Engineer: The target is a protease inhibitor I42 family protein from Cyanophyceae, with this sequence: MSEITLTQADNGRTIDIWVGDRLDVNLRENPTTGFQWGIDQNNDEVLRVEGAEYISPTTSPIGGAGQRTFTFIGQQSGTAELRLKLWREWQGESSVVERFTVTIQVHD

The starting design is a 77-residue minibinder: DFEEDIIDIQRLLRRFLREARRGSRAALEIANELLRMLKKLLKWAKDNGEDPEDIKFLSELIQYLEKWRRRYRRRHQ

Predicted starting complex, target first:
């Protein structure tokens, strides 16, 4: 089992992982504005969602912006197009202000 | 502290949205608790000069929840 970490800099990339690998996606988020990252699209059979945790600036390694960390596990061989969006869920799709997309190729 | 309170509110808001989509009566109880927390926090934020964008977010969320609650009560009179 390996652990792979992505950030905003990885937007648009194709990433190769193996079944059983842990994938963390760390994205900047300022929750006091009401905007939160959410999953827009994923292939849940291939890439399983384990969780989504907010990490405050006071515990961030750099001490800058807060971060939302999504954790996934490579569940089954295949390809998942992972799309995340930064929005206010209660205001709907028109509130989306940023997107993150990566293609995850899971190998067994 | 202000950020921690917002994070707590956002966690509870996510739960509210889930219950509201289900049509659960629990959604009303959560909305009432959220409104109580938000109104207290908004007053504190204004009194302590927090970022206007954060104050705007709190105000808009209060308006959304009050509108949802009015519709809910009308439907269940």
């Amino acid at each position: 089992m390996s652990e792979i970490t992505l950030t905003q800099a990885d937007n648009g990339r194709t990433i190769d992982i193996w079944v059983g690998d842990r994938l963390d996606v760390n994205l900047r988020e300022n929750p006091t504005t009401g905007f939160q990252w959410g999953i827009d699209q994923n292939n849940d059979e291939v890439l399983r969602v384990e969780g989504a945790e907010y990490i405050s600036p006071t515990t961030s390694p750099i001490g800058g912006a807060g971060q939302r960390t999504f954790t996934f596990i490579g569940q089954q061989s295949g390809t998942a197009e992972l799309r995340l969006k930064l929005w206010r869920e209660w205001q709907g799709e028109s509130s989306v202000v940023e997107r993150f997309t990566v293609t995850i190729q899971v190998h067994d | 502290d202000f950020e921690e309170d917002i994070i707590d509110i956002q966690r509870l808001l996510r739960r509210f949205l889930r219950e509201a989509r289900r049509g659960s009566r629990a959604a009303l109880e959560i909305a009432n608790e959220l409104l109580r927390m938000l109104k207290k926090l908004l007053k504190w934020a204004k009194d302590n000069g927090e970022d206007p964008e954060d104050i705007k977010f709190l105000s808009e969320l209060i308006q959304y929840l009050e509108k949802w609650r009015r519709r809910y009560r009308r439907r269940h009179q």

How does it sit?

Analyst: Every structure and outcome here is computed, with nothing measured in an assay. The binder uses helices 1 and 3. On helix 1, F2, E3, I6 and I7 cover the target's P31, T32 and Y54, while Q10 and R14 hydrogen-bond to target Q36 and R21 pairs with target E89. On helix 3, F57, L61 and Y64 gather around target W90.

Engineer: For the first round, how does the Q10N variant bind compared with the start?

Analyst: It is predicted to bind more tightly, and becomes the current lead. Asparagine keeps the hydrogen bond to the backbone of target P31 but gives up the one to Q36. Binder R14 now rests against target Q36 and R68 and bonds to the W37 backbone. The shorter amide may let helix 1 settle better, although binder F2, E3 and D54 lose contacts.

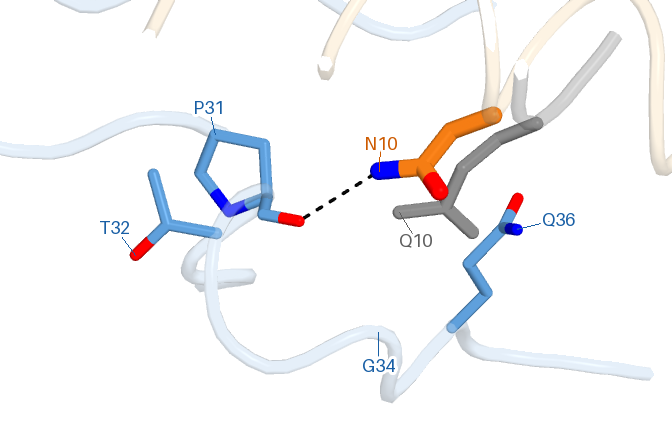
Q10N is shown near target P31 and Q36, with the old side chain gray, the new one orange and target residues blue. Only one of the repeated predictions is pictured each time, with dashes for its possible hydrogen bonds; the text counts only contacts that most of the models share.

Engineer: What's the likely effect of F57G?

Analyst: Likely a loss in binding. The phenylalanine lies across target T33, G34, R88 and W90, whereas glycine offers only a backbone hydrogen bond to R88. The binder shifts, probably because nothing fills the space the ring leaves.

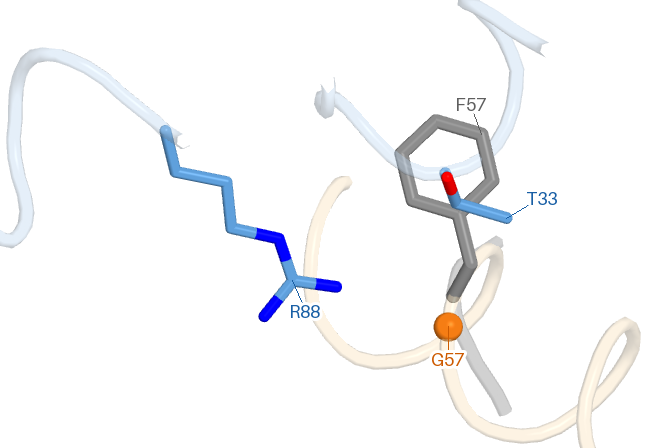
F57G is shown beside target T33 and R88, with the old binder laid onto the new pose.

Engineer: Say we put E3Q into the binder. Gain, loss, or no real change?

Analyst: No real change is predicted, so the current lead stays. Both side chains touch target P31 and T32, which suggests that this contact doesn't need a negative charge.

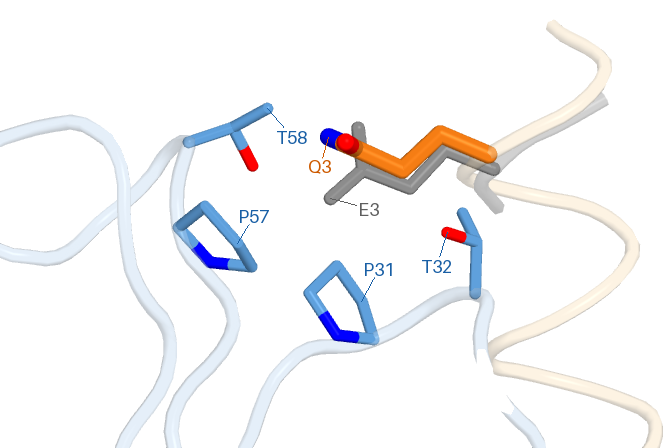
E3Q is shown with target P31, T32, P57 and T58.

Engineer: How does a variant with D1M, N10Q and E60D compare with the current lead?

Analyst: It is predicted to bind more weakly. The shorter D60 still touches target W90 but loses glutamate's salt bridge to R88 and hydrogen bond to Q91. With glutamine back at 10, binder R14 no longer nestles against target Q36 and R68. Binder position 1 makes no lasting contact either way. Undoing Q10N plausibly contributes, but this round can't separate the edits.

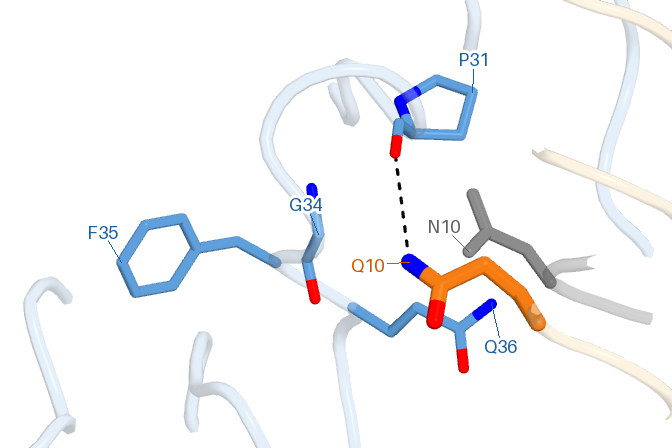
N10Q is shown with target P31, G34, F35 and Q36.

Engineer: What's the likely effect of N10S, L13Y and E60L together?

Analyst: Likely a large loss, with no reliable placement of the binder. The edits remove the amide that bonds to target P31, enlarge a residue that only grazes Q36 and W90, and take away the acid paired with R88. Any of these could be responsible.

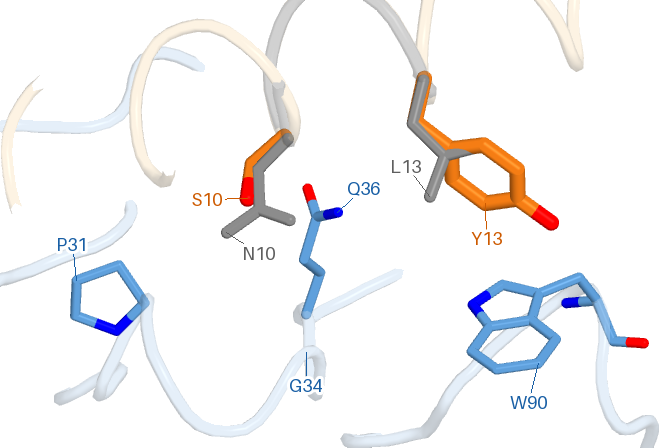
N10S and L13Y are shown near target P31, Q36 and W90, with the variant laid onto the earlier pose.

Engineer: Say we introduce I6V, R14S and L61I. Gain, loss, or no real change?

Analyst: A large predicted loss, and where the binder sits becomes uncertain. Serine seems too short to replace arginine's bonds to target Q36 and W37. However, the binder's hydrophobic contacts with target T32 and W90 are edited too, so R14S can't take all the blame.

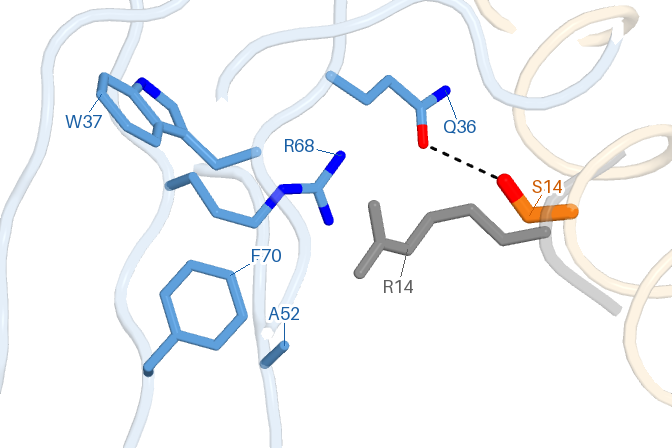
R14S is shown with target Q36, W37 and R68.

Engineer: How does the variant with E3D, E53S and F57Y bind?

Analyst: It is predicted to bind more tightly than the current lead, so all three edits carry forward alongside Q10N. Tyrosine keeps a ring against target G34, R88 and W90, though it leaves T33. Binder D3 keeps target T32 but leaves P31, and binder position 53 stays off the interface. Binder N10 trades packing against target Q36 for a backbone hydrogen bond, while E60 loses its salt bridge to target R88. No single edit can be credited.

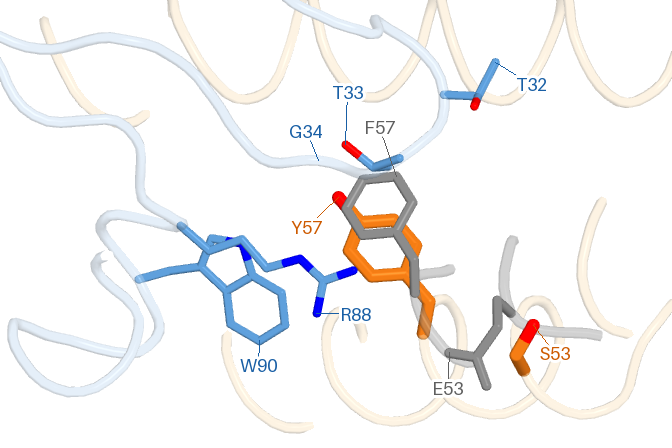
F57Y and E53S are shown with target T33, G34, R88 and W90.

Engineer: What should we expect from I7L?

Analyst: A large predicted loss in binding. Isoleucine touches target P31 and T32, whereas leucine touches P31 and Y54. Further along, binder N10 and R14 lose their backbone hydrogen bonds with target Q36 and W37. Isoleucine's branch close to the backbone may help hold helix 1 in position.

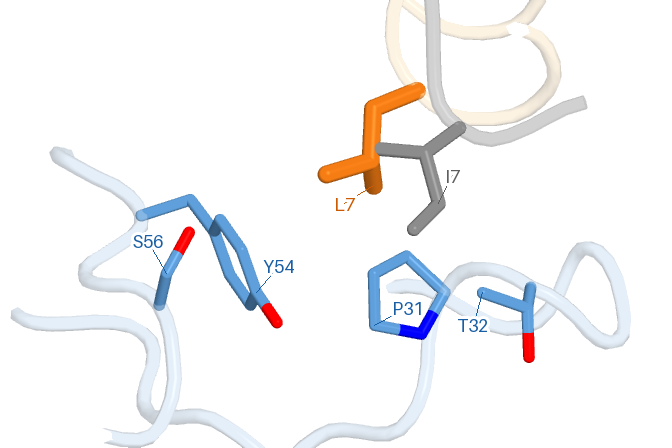
I7L is shown with target P31, T32 and Y54.

Engineer: Say we make L17K. Gain, loss, or no real change?

Analyst: A large loss is predicted, with no dependable pose. Leucine rests against target E89, so lysine might look like a natural partner for that acid. The result suggests that nonpolar packing suits this spot better than another positive charge.

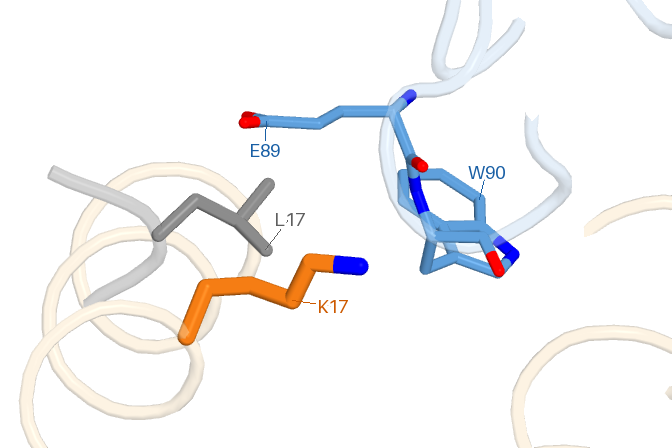
L17K is shown beside target E89 and W90.

Engineer: How does a variant carrying R21K, L28E and D47E compare?

Analyst: It is predicted to bind far more weakly. Lysine keeps the salt bridge to target E89, but binder N10 and R14 lose backbone hydrogen bonds with target Q36 and W37. The other edits lie on helix 2, off the interface. L28E might disturb the binder's own fold, though this round can't establish that.

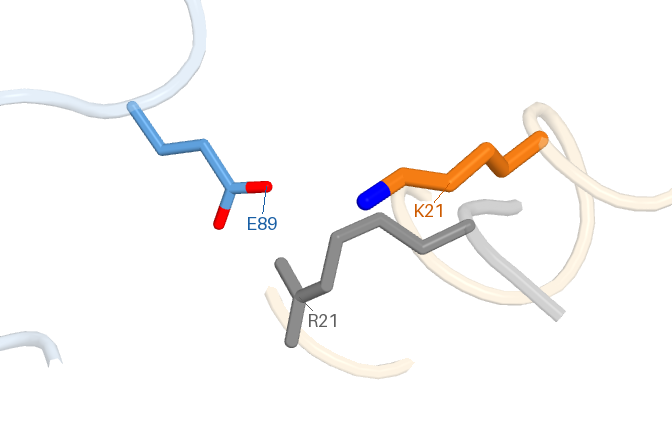
R21K is shown beside target E89.

Engineer: What's the likely effect of R21K alone?

Analyst: Likely a large loss, even without the helix 2 edits. The bridge to target E89 survives, so the local contact doesn't explain it. Binder N10 loses its bond to target Q36, and E60 comes off target W90. Perhaps arginine's broad, flat tip sets a geometry that lysine can't reproduce.

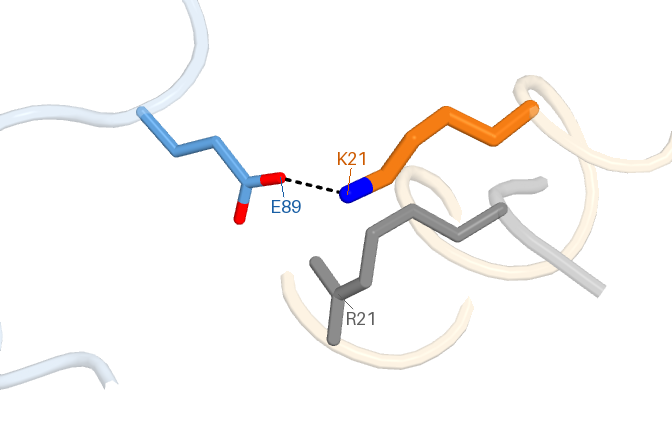
The single edit R21K is shown with target E89.

Engineer: Say we combine R14K, E29P and D51A. Which way does binding go?

Analyst: Sharply down, in the prediction. Lysine keeps none of arginine's contacts with target Q36, W37 and R68, and the binder moves. Binder positions 29 and 51 have no stable target contact, but proline could disrupt helix 2, so the cause remains open.

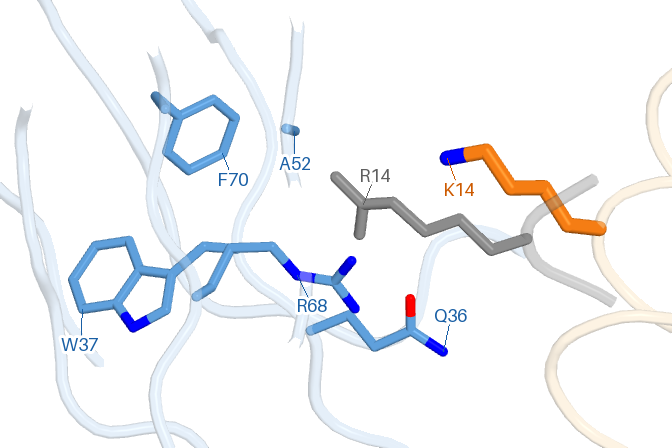
R14K is shown with target Q36, W37 and R68.

Engineer: How does the D54S variant bind compared with the current lead?

Analyst: It is predicted to bind more weakly. Aspartate has no lasting contact here, while serine hydrogen-bonds to both the backbone and side chain of target T32. Meanwhile binder I7 leaves target P31, and binder N10 and R14 lose contacts with target Q36. The new bonds seem to come at the expense of helix 1.

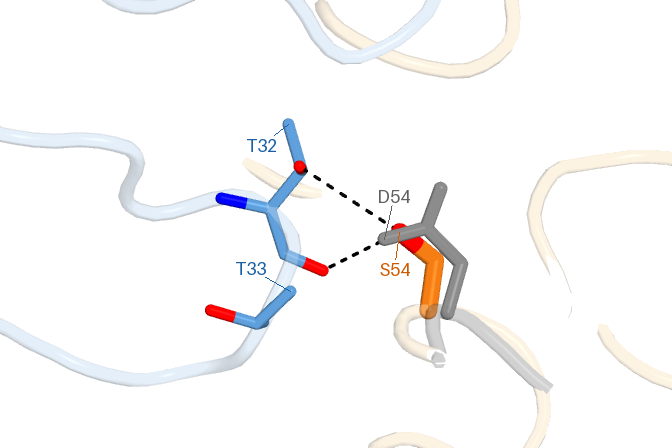
D54S is shown near target T32 and T33, with the old binder laid onto the new pose.

Engineer: What's the likely effect of I7F, R11Y and L17F?

Analyst: Likely a large loss in binding. Binder F7 swaps target T32 for Y54, as leucine does. Binder Y11 loses arginine's faint touch on target Q36, and F17 reaches target W90 as well as E89. The parallel with I7L makes position 7 a suspect, without isolating it.

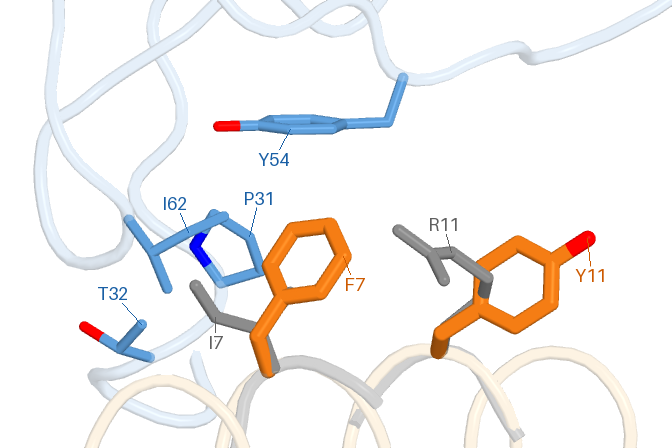
I7F and R11Y are shown with target P31, T32, Y54 and I62.

Engineer: Say we build in L13K, R21Y and Y57I. Gain, loss, or no real change?

Analyst: A large predicted loss, with no trustworthy pose. The edits put a charge near target W90, remove the partner of target E89, and take the ring away from target G34, R88 and W90. Each is a plausible cost, but their shares are unknown.

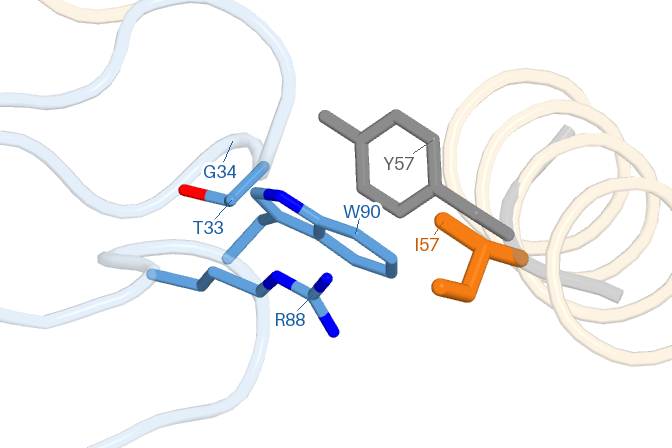
Y57I is shown near target G34, R88 and W90, with the variant laid onto the earlier pose.

Engineer: How does the variant with I6K, Y57F and L61V bind?

Analyst: More weakly than the current lead, by prediction. Binder K6 still touches target T32, F57 keeps the ring's contacts and adds target T33, and V61 still meets target W90. The contacts explain little, though a charge at 6 or a smaller side chain at 61 could fit less snugly.

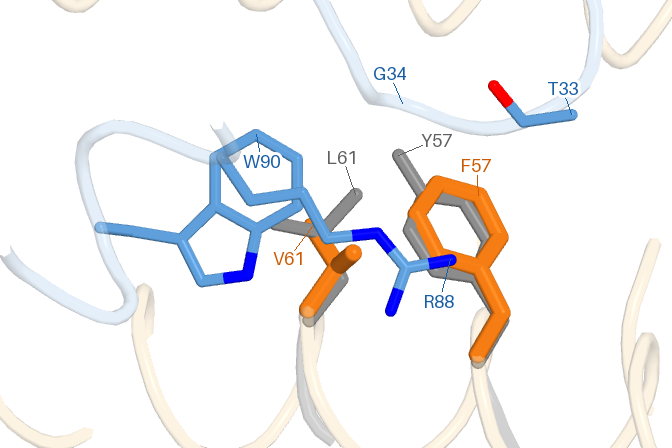
Y57F and L61V are shown with target T33, G34, R88 and W90.

Engineer: What should we expect from D3G, L13F and Y64R?

Analyst: A large predicted loss, and the binder can't be placed with confidence. Glycine removes a side chain touching target T32 and may loosen helix 1. Near target W90, phenylalanine adds bulk and arginine replaces a ring with a charge. These effects can't be untangled here.

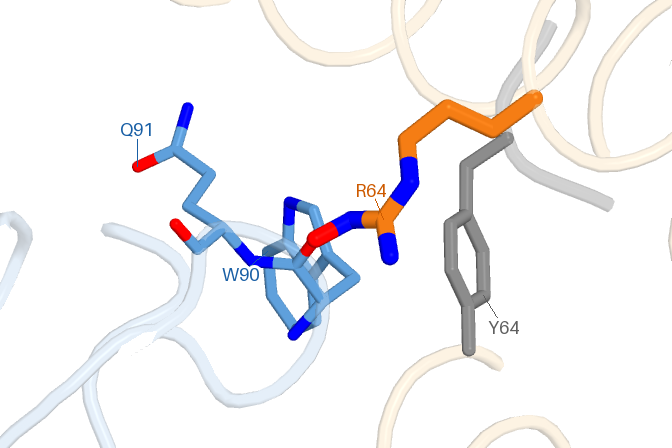
Y64R is shown beside target W90 and Q91.

Engineer: Say we make I7L, R14M and L61F. Gain, loss, or no real change?

Analyst: A large loss is predicted, again without a settled pose. I7L is costly alone and may be enough. In addition, methionine can't supply arginine's side-chain hydrogen bonds to target Q36 and W37, and phenylalanine may crowd target W90.

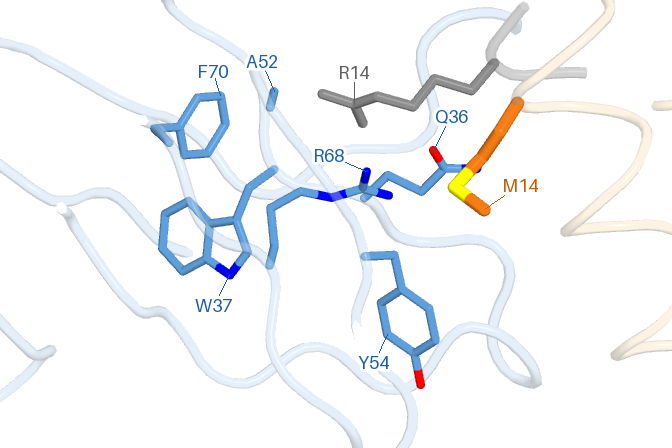
R14M is shown with target Q36, W37 and R68.

Engineer: How does L61I alone compare with the current lead?

Analyst: It is predicted to bind far more weakly. Both isomers touch target W90, yet binder N10 loses its bond to target Q36, and R14 its contacts with target W37 and R68. Moving the branch toward the backbone may alter how both helices are seated.

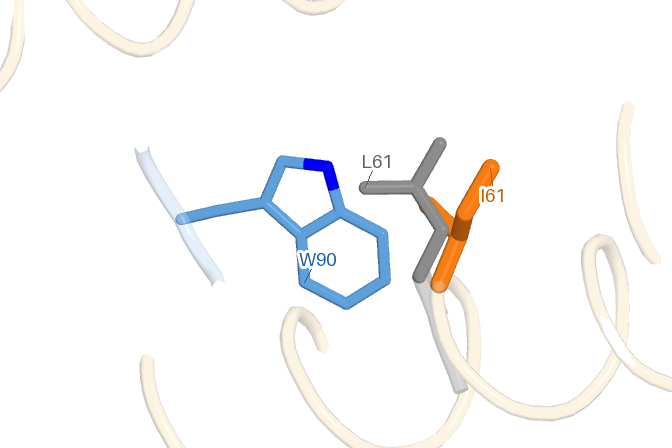
L61I is shown beside target W90.

Engineer: Which design comes out best overall?

Analyst: The one carrying E3D, Q10N, E53S and F57Y. Its interface is confidently modelled, and it is predicted to bind far better than the start: DFDEDIIDINRLLRRFLREARRGSRAALEIANELLRMLKKLLKWAKDNGEDPSDIKYLSELIQYLEKWRRRYRRRHQ

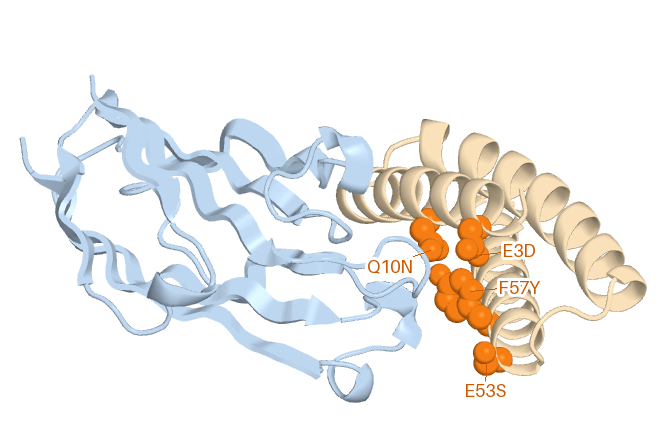
The final complex is shown with the target pale blue, the binder pale orange and side chains that differ from the start as orange spheres.

Engineer: What does this target want from a binder?

Analyst: Along helix 1, the predictions favor hydrophobic I6 and I7 against the target's P31 and T32 loop, a short amide at 10 for target P31 and Q36, and arginine at 14 for target Q36 and W37, despite the like charge of R68 nearby. Target E89 is best served by leucine at binder position 17 and arginine at 21. On helix 3, they favor an aromatic ring at 57, leucine at 61 and tyrosine at 64 around target W90, with binder E60 alongside. The case for positions 6, 14, 60 and 64 is less direct, since they change only in combination.

The predictions argue against stripping the ring from 57, putting lysine at 17, or gaining hydrogen bonds at the cost of helix 1's contacts. They also argue against treating similar residues as interchangeable: I7L, R21K and L61I each keep a local contact, yet each brings a large predicted loss.